Interviewer: One residue stands out on this surface: a tryptophan at the end of a helix, followed by two glycines. It belongs to an acylphosphatase from Roseobacteraceae, and the binder is a 94-residue helical miniprotein. Here are the two starting chains.
Target: MTRPIATEARIRGRVQGVAFRAWTQAQAEKQELRGWVTNNPDGSVSALFVGPKAIVDDMVAQLWGGPGAAVVEDVAAREVDIPAELPEVFMILR
Starting binder: PSEEVKKLLEKLRKLAEELKEEHKKRVEEVRKKIKDPDELFAALKEVFNEYRKKALKEMRKIVEKAGIELNEEDNQAILEVFRELMKKLAKLIN

Backbone model:
């Protein structure tokens, strides 16, 4: 088994008010990833994905498509340390 | 980065340029055929998603064939090649 990684992503564009967080949660759940997604005050979306590297990379790549009404202009991603406290499931944070 | 990693990145950037040109031709063809704005947007997103999936798959093959050990910095550099390609493709359809 490969060691899990954690990747933090910031998504910019028309990504709030278009069901982006719910869509992200659904995709992450299909891939059995842990983590969270949240709206930022500046209109961007942030997310954390934790799981096998190949699966996390697939998830980050999917963010570029987004749900139908989204217009994604950028996805900036970086590997981070796996958080000490991590939800068992993928969550939307407020 | 090692000389092997530098050669790998060079191959990935060359692939990215080839995919960008292919995608551009497909976008131009779609814009000629579809007049309705909603149908056009959906079709252009479909082309973008096709090339997003293709880019991830082909870049992954190149990385796997190289068979070199990659540290976190190397992985980040590879992700940046992918991100820069995606930004360019997104501009063409938005």
């Amino acid at each position: 088994m490969t060691r899990p990684i954690a990747t933090e992503a910031r998504i910019r564009g028309r990504v709030q008010g278009v069901a982006f967080r719910a869509w992200t949660q659904a995709q992450a759940e299909k891939q059995e990833l842990r983590g969270w997604v949240t709206n930022n005050p500046d209109g961007s979306v942030s997310a954390l994905f934790v799981g096998p590297k190949a699966i996390v990379d697939d998830m980050v790549a999917q963010l570029w498509g987004g749900p139908g009404a989204a217009v994604v202009e950028d996805v900036a991603a970086r590997e981070v340390d796996i958080p000490a406290e991590l939800p068992e499931v993928f969550m939307i944070l407020r | 980065p090692s000389e092997e990693v530098k050669k790998l990145l060079e191959k990935l950037r060359k692939l990215a340029e080839e995919l960008k040109e292919e995608h551009k031709k497909r976008v131009e063809e779609v814009r000629k055929k579809i007049k309705d704005p909603d149908e056009l947007f959906a079709a252009l997103k479909e082309v973008f998603n096709e090339y997003r999936k293709k880019a991830l798959k082909e870049m992954r093959k190149i990385v796997e064939k190289a068979g070199i050990e990659l540290n976190e910095e190397d992985n980040q550099a590879i992700l940046e090649v992918f991100r820069e390609l995606m930004k360019k493709l997104a501009k063409l359809i938005n």
What surrounds that tryptophan?

Designer: It is the target's Trp64, and the binder's Phe48, Met86 and Lys87 all lie against it. Binder helix 2 also runs along the target helix that holds Ala54, Asp58 and Ala61, while binder helix 3 follows the strand from Val71 to Glu79. Bear in mind that every structure and binding effect we discuss is a computer prediction; nothing here has been measured at the bench.

Interviewer: Start with A90D, on binder helix 3. What does it do?

Designer: A90D is predicted to diminish binding severely, so the parent sequence stays as it is. Ala90 makes only slight contact with the target's Trp64 and Val72, and the model finds no reliable placement for Asp90. A likely reason is charge: the new acid arrives close to the target's Glu73.

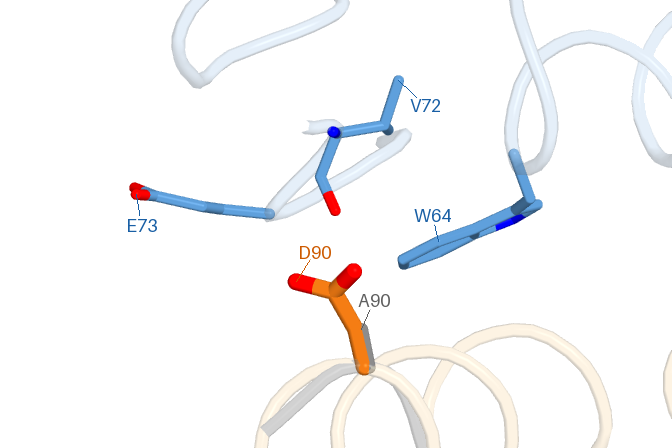
A90D, with the binder's old Ala90 in gray, the new Asp90 in orange and the target's Trp64, Val72 and Glu73 in blue, laid onto the parent pose. Each close-up shows one of several predicted models, with close polar atoms joined by dashes; a bond that most other predictions lack is treated as absent in the text.

Interviewer: Next is L79A, also on helix 3.

Designer: This mutation is predicted to be tolerated, with binding about level, and the parent sequence is kept. Leu79 only grazes the target's Asp57, and Ala79 has no lasting contact, so there is probably little to lose. Elsewhere, the binder's Arg60 gives up its hydrogen bond to the backbone of Ala54, apparently at little cost.

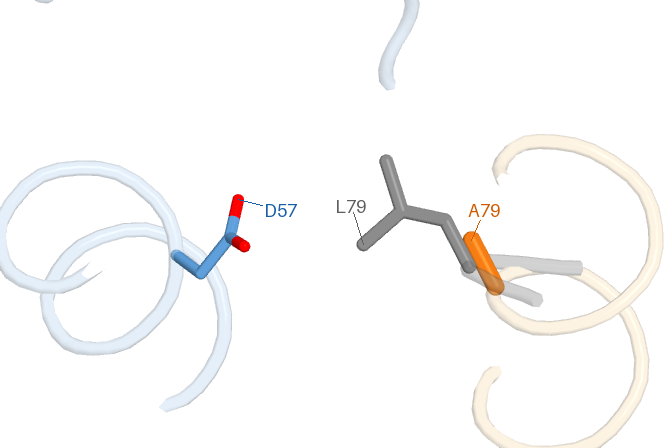
L79A on binder helix 3, beside the target's Asp57.

Interviewer: And K45N, on helix 2?

Designer: K45N is predicted to be highly damaging and is not carried forward. The side chain of Lys45 hydrogen-bonds to the target backbone at Gly65, Pro67, Gly68 and Ala70. Asn45 keeps none of that, and the binder's Phe41 loses its contact with Val71 as well. The shorter side chain probably cannot reach the loop.

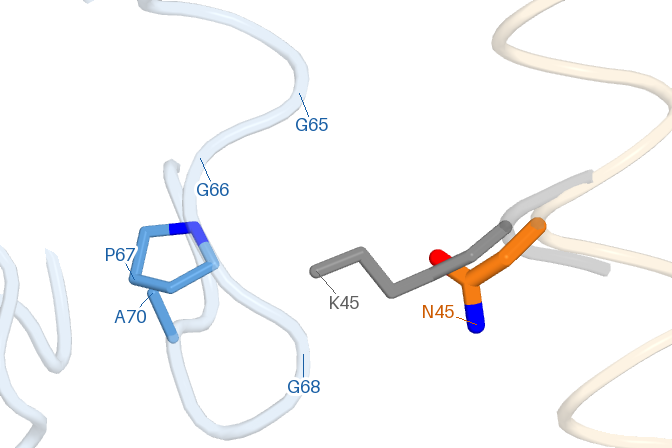
K45N on binder helix 2, facing the target's Gly65, Gly66, Pro67, Gly68 and Ala70.

Interviewer: R60N sits at the other end of helix 2. How does it fare?

Designer: It is predicted to weaken binding greatly, so the parent sequence stands. Arg60 forms a salt bridge with the target's Asp58 and a hydrogen bond to the backbone of Ala54. Asn60 has no dependable modelled position. Being uncharged, it cannot replace the salt bridge, which is the likely problem.

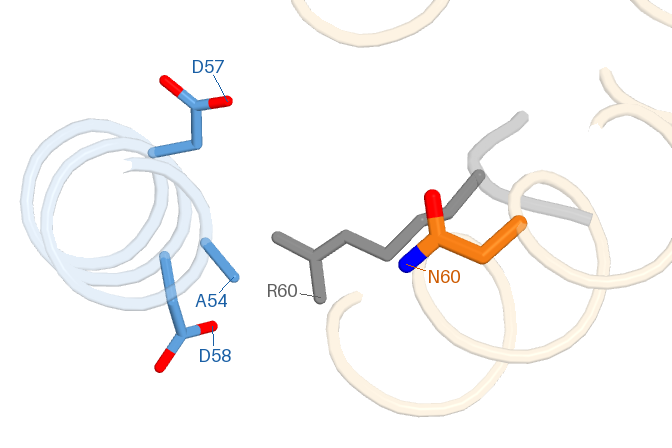
R60N on binder helix 2, near the target's Ala54, Asp57 and Asp58.

Interviewer: The next trial pairs R52M on helix 2 with M86W on helix 3.

Designer: Together, R52M + M86W are predicted to be strongly damaging, and neither is kept. In the parent sequence, Arg52 lies against the target's Ala61 and Met86 against Trp64. Neither replacement settles into a trustworthy position, so the contacts cannot explain the drop or say which mutation causes it.

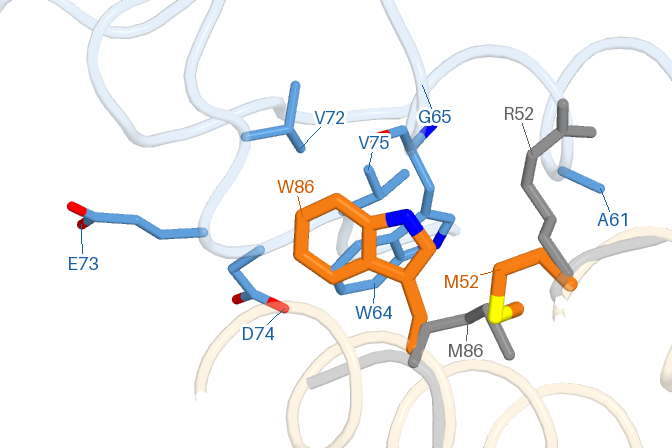
R52M + M86W laid onto the parent pose, with the target's Ala61, Trp64, Gly65, Val72, Glu73, Asp74 and Val75.

Interviewer: K87R keeps the positive charge on helix 3. What happens?

Designer: The prediction is a large loss of binding, and Lys87 remains. That lysine touches the target's Trp64 and Asp74; Arg87 holds on to Trp64 but not Asp74. The binder's Gln76 also loses its hydrogen bond to the backbone of Ala77. Since the charge is unchanged, arginine's greater bulk may be what fits poorly.

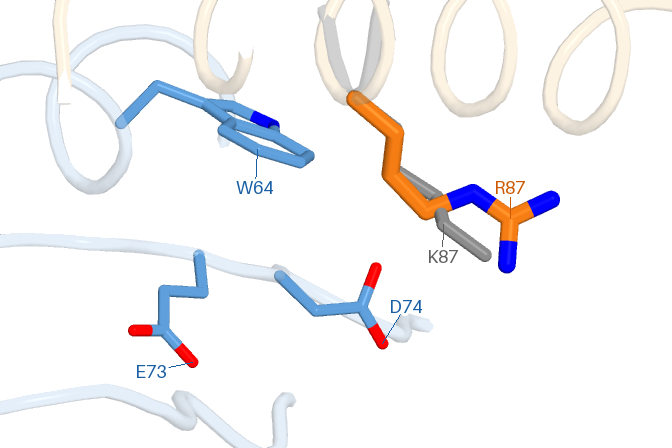
K87R on binder helix 3, with the target's Trp64, Glu73 and Asp74.

Interviewer: Position 90 again, this time with A90S.

Designer: A90S is predicted to boost binding, and it joins the parent sequence. Where Ala90 made only slight contact, the side chain of Ser90 hydrogen-bonds to the target backbone at Val72. Arg83 on the binder drops its own backbone hydrogen bond at Val75, yet the balance is favorable. A small, polar, uncharged side chain seems to suit this spot.

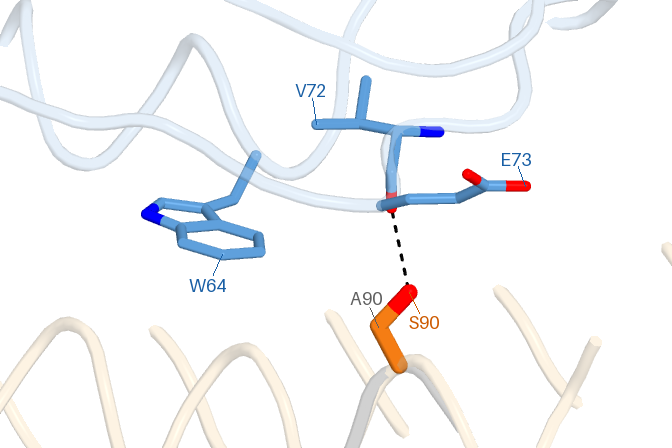
A90S on binder helix 3, with the target's Trp64, Val72 and Glu73.

Interviewer: Then F82W, one aromatic for another on helix 3.

Designer: F82W is predicted to be severely damaging, so the parent sequence keeps its phenylalanine. Phe82 rests on the target's Ala61, whereas Trp82 has no position the model can commit to. Perhaps the larger ring system is simply too big for the space.

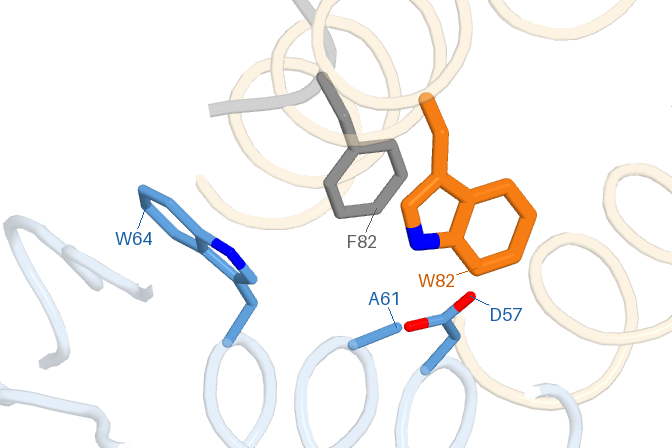
F82W on binder helix 3, near the target's Asp57, Ala61 and Trp64.

Interviewer: R52Y + R83V replaces an arginine on each helix. The result?

Designer: The pair is predicted to diminish binding heavily and is dropped. Arg52 lies on the target's Ala61. Arg83 forms a salt bridge with Asp74 and covers Trp64, Val75 and Ala76. Neither new side chain is placed with confidence. Valine cannot carry the charge that pairs with Asp74, which may contribute, but the trial does not separate the two mutations.

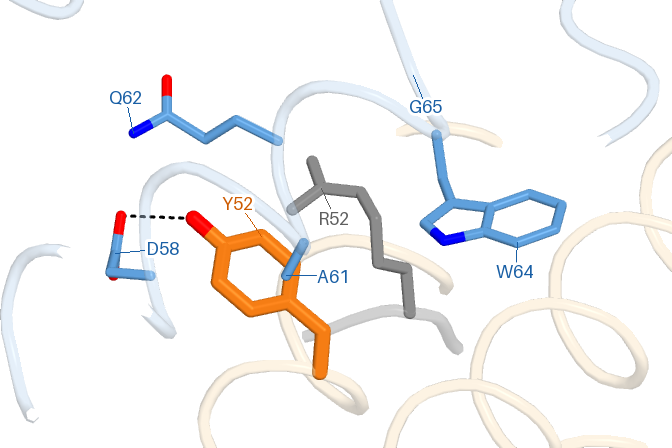
R52Y from this trial, with the target's Asp58, Ala61, Gln62, Trp64 and Gly65.

Interviewer: R52I + N75R takes position 52 in another direction and adds a charge on helix 3.

Designer: This combination is predicted to be advantageous, and both mutations enter the parent sequence. Ile52 covers the target's Trp64 as well as Ala61, which Arg52 already touched. Asn75 only brushed Lys53, while Arg75 forms a salt bridge with Glu79. Greasy contact and opposite charge could each help, but the gain belongs to the pair.

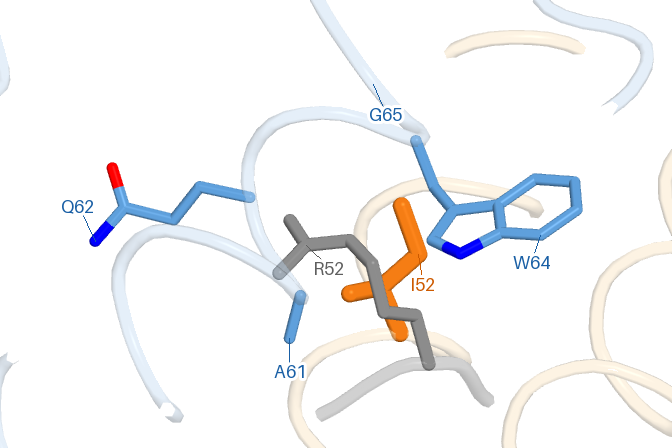
R52I from this trial, with the target's Ala61, Gln62, Trp64 and Gly65.

Interviewer: What about F41N + L56F, both on helix 2?

Designer: They are predicted to be tolerated as a pair, with no real change, so the parent sequence is retained. Asn41 loses Phe41's contact with the target's Val71. Phe56, in turn, spreads over Asp57, Asp58 and Ala61, where Leu56 touched only Asp58. A loss at one position may be offsetting a gain at the other, though this trial cannot prove it.

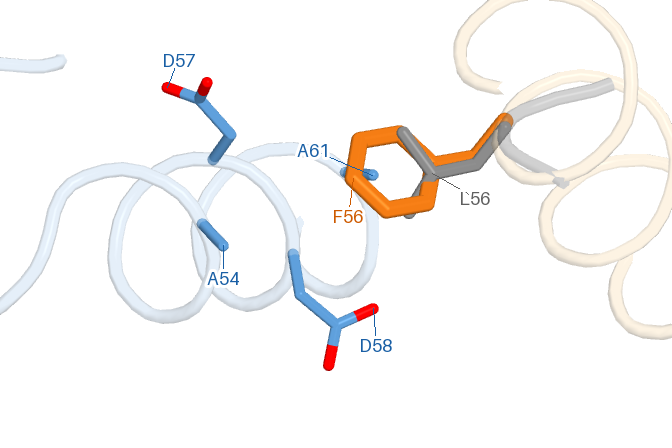
L56F from this trial, with the target's Ala54, Asp57, Asp58 and Ala61.

Interviewer: M86F + N94T changes helix 3 and the tail after it.

Designer: Binding is predicted to fall sharply, and the parent sequence is unchanged. Met86 sits against the target's Trp64, and Asn94 against Val71. The model is unsure where either new residue goes, so the contacts offer no firm reason and the blame cannot be divided.

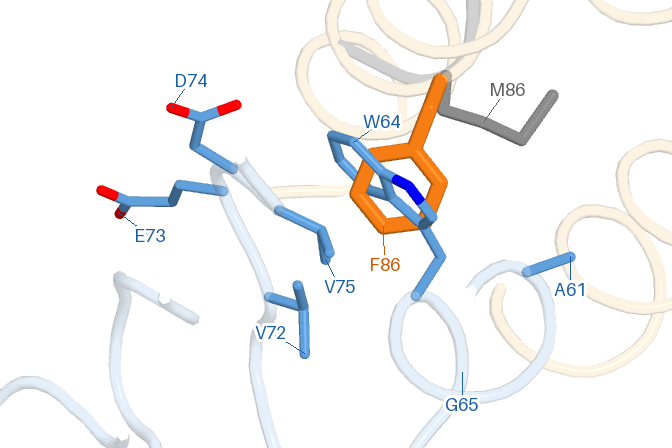
M86F from this trial laid onto the parent pose, with the target's Ala61, Trp64, Gly65, Val72, Glu73, Asp74 and Val75.

Interviewer: F82Q puts a polar side chain where the phenylalanine sits.

Designer: F82Q is predicted to diminish binding, plainly though not drastically, and is not adopted. Gln82 loses Phe82's contact with the target's Ala61, and the binder's Ile52 comes away from Ala61 too. Glu72 on the binder gains a salt bridge with Lys53, which does not make up the difference. A polar side chain is probably a poor match for this nonpolar patch.

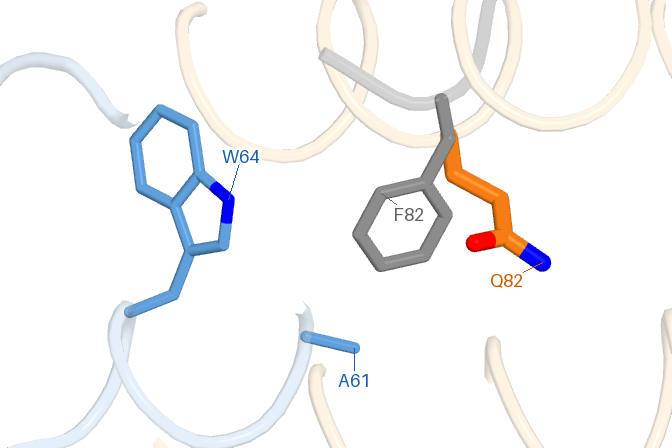
F82Q on binder helix 3, with the target's Ala61 and Trp64.

Interviewer: S90E returns to position 90 with a longer, charged side chain.

Designer: It is predicted to be very damaging, and Ser90 stays. The hydrogen bond to the backbone of the target's Val72 disappears, and Glu90 lies against Glu73 instead. The binder's Lys87 does gain a salt bridge with Asp74, but that is no rescue. Placing acid against acid is the probable fault.

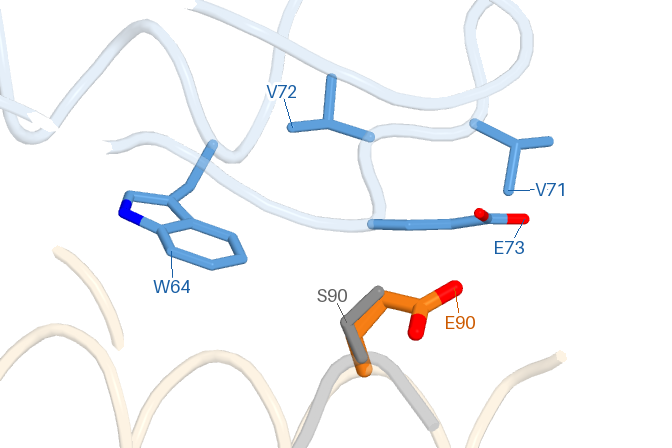
S90E on binder helix 3, with the target's Trp64, Val71, Val72 and Glu73.

Interviewer: F41Y + K87Y brings in two tyrosines, one on each helix.

Designer: Together they are predicted to weaken binding greatly, so both are rejected. Phe41 had a firm contact with the target's Val71, and Lys87 had contacts with Trp64 and Asp74. Both tyrosines touch their surroundings only lightly. Losing lysine's positive charge beside Asp74 may matter, but the two effects are not separated.

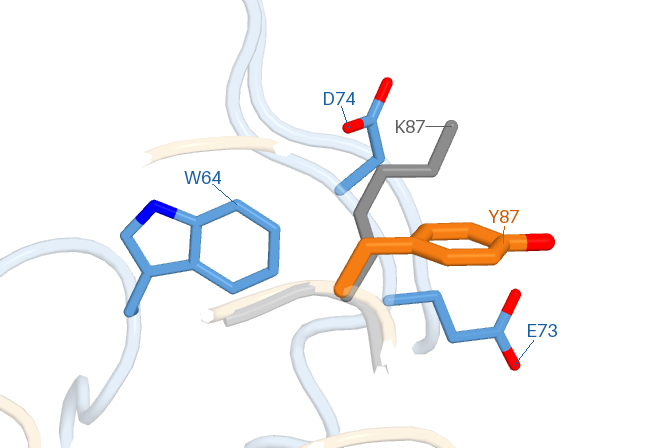
K87Y from this trial, with the target's Trp64, Glu73 and Asp74.

Interviewer: E72R reverses a charge on helix 3. What is the outcome?

Designer: E72R is predicted to boost binding and becomes part of the parent sequence. Glu72 sat close to the target's Glu79, a pairing of like charges. Arg72 forms salt bridges with both Glu79 and Asp81. Swapping repulsion for attraction is the natural reading.

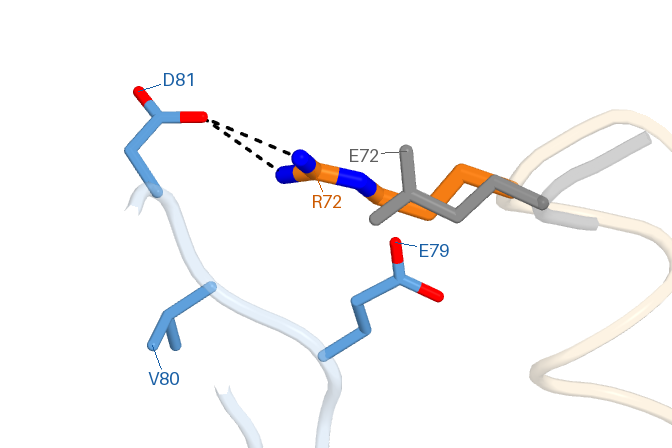
E72R on binder helix 3, with the target's Glu79, Val80 and Asp81.

Interviewer: R72E + F82V restores the starting glutamate and trims the phenylalanine.

Designer: The pair is predicted to be severely damaging, and the parent sequence holds. Glu72 is again near the target's Glu79 with the same charge, and the salt bridges to Glu79 and Asp81 are gone. Val82 has no steady contact, where Phe82 met Ala61. Lost charge pairing and lost bulk could both contribute, in unknown shares.

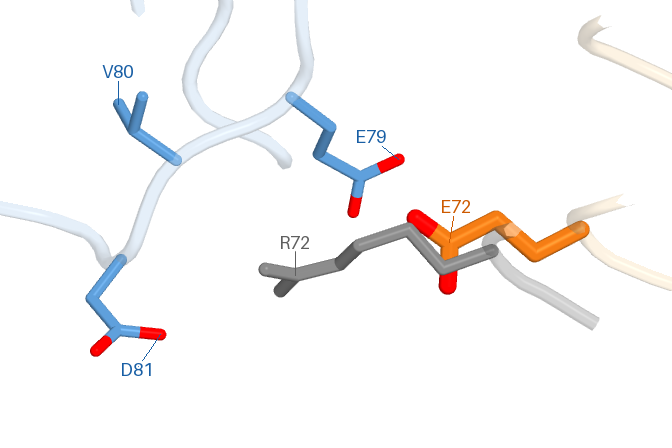
R72E from this trial, with the target's Glu79, Val80 and Asp81.

Interviewer: L56A + L79M shrinks one leucine and swaps the other.

Designer: Predicted binding hardly moves, so the pair is tolerated but not carried forward. Ala56 merely grazes the target's Ala61 after losing Leu56's contact with Asp58, while Met79 gains one with Arg78. The binder's Arg60 again loses its hydrogen bond at Ala54 but keeps its salt bridge with Asp58. Small losses and gains may cancel.

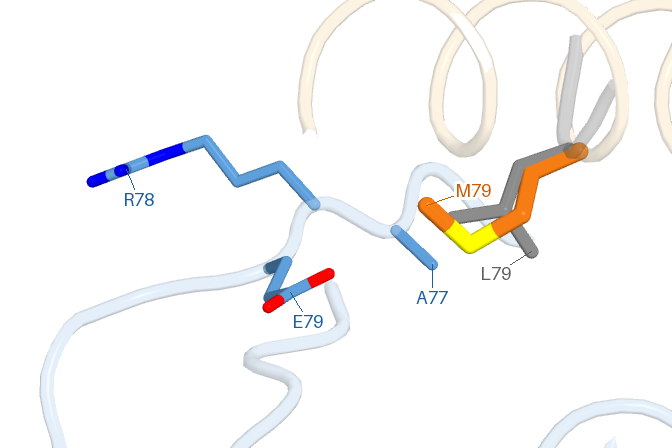
L79M from this trial, with the target's Ala77, Arg78 and Glu79.

Interviewer: And K45F + L56Y, on helix 2?

Designer: This pair is predicted to be strongly damaging, and the parent sequence remains. Lys45 hydrogen-bonds to the target's loop backbone, and Leu56 touches Asp58. Neither aromatic replacement gets a reliable position. Phenylalanine's side chain cannot form lysine's hydrogen bonds, a likely part of the trouble, although L56Y may share in it.

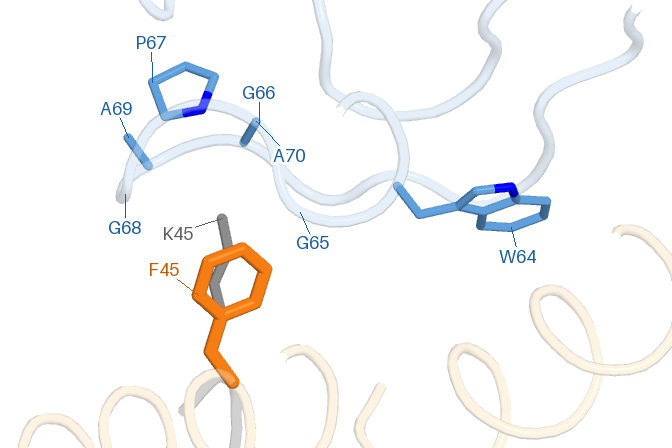
K45F from this trial laid onto the parent pose, with the target's Trp64 and the loop from Gly65 to Ala70.

Interviewer: Which sequence comes out best overall?

Designer: The one carrying R52I, E72R, N75R and A90S, which is predicted to bind far better than the starting design.
Final binder: PSEEVKKLLEKLRKLAEELKEEHKKRVEEVRKKIKDPDELFAALKEVFNEYIKKALKEMRKIVEKAGIELNREDRQAILEVFRELMKKLSKLIN

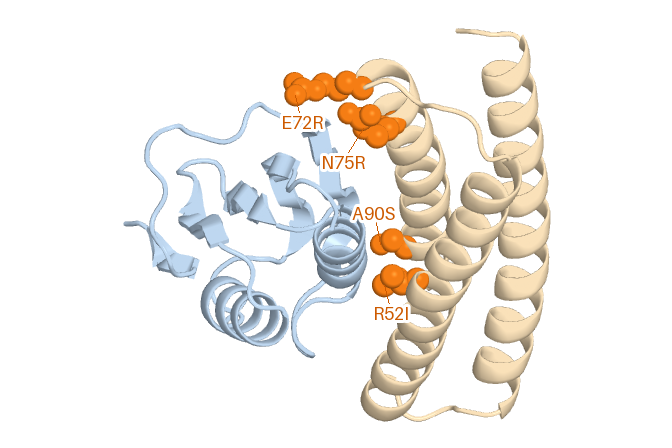
The final complex, with the target in pale blue, the binder in pale orange and the changed side chains at 52, 72, 75 and 90 as orange spheres.

Interviewer: So what does this target want from a binder?

Designer: The predictions favor a nonpolar center with well-placed charges around it. Around the target's Ala61 and Trp64, they favor phenylalanine at binder position 82: tryptophan and glutamine both do worse alone, and valine does worse alongside R72E. Isoleucine at 52 looks good, though it was only tried with N75R. Methionine at 86 is worth keeping, with less certainty, because its replacements always came with a second mutation.

Interviewer: And the charged and polar positions?

Designer: Lysine at 45 suits the backbone of the glycine-rich loop, and arginine at 60 suits Asp58. Lysine at 87 appears particular, since even arginine is predicted to be much worse. Arginine at 72 answers Glu79 and Asp81; arginine at 75 can also reach Glu79, though its own share is unproven. Arginine at 83 pairs with Asp74, but its only replacement was tested in a pair. At 90, a small serine that can hydrogen-bond to Val72 is favored.

Interviewer: What should a designer avoid, and where is there freedom?

Designer: Avoid acids at 90, beside the target's Glu73, and at 72, beside Glu79. Avoid giving up the lysine at 45 or the arginine at 60. Position 79 looks forgiving, as alanine there changes little. Position 56 accepts phenylalanine or alanine in tolerated pairs, but fails as tyrosine alongside K45F. Position 41 is unresolved: asparagine appears in a tolerated pair and tyrosine in a damaging one.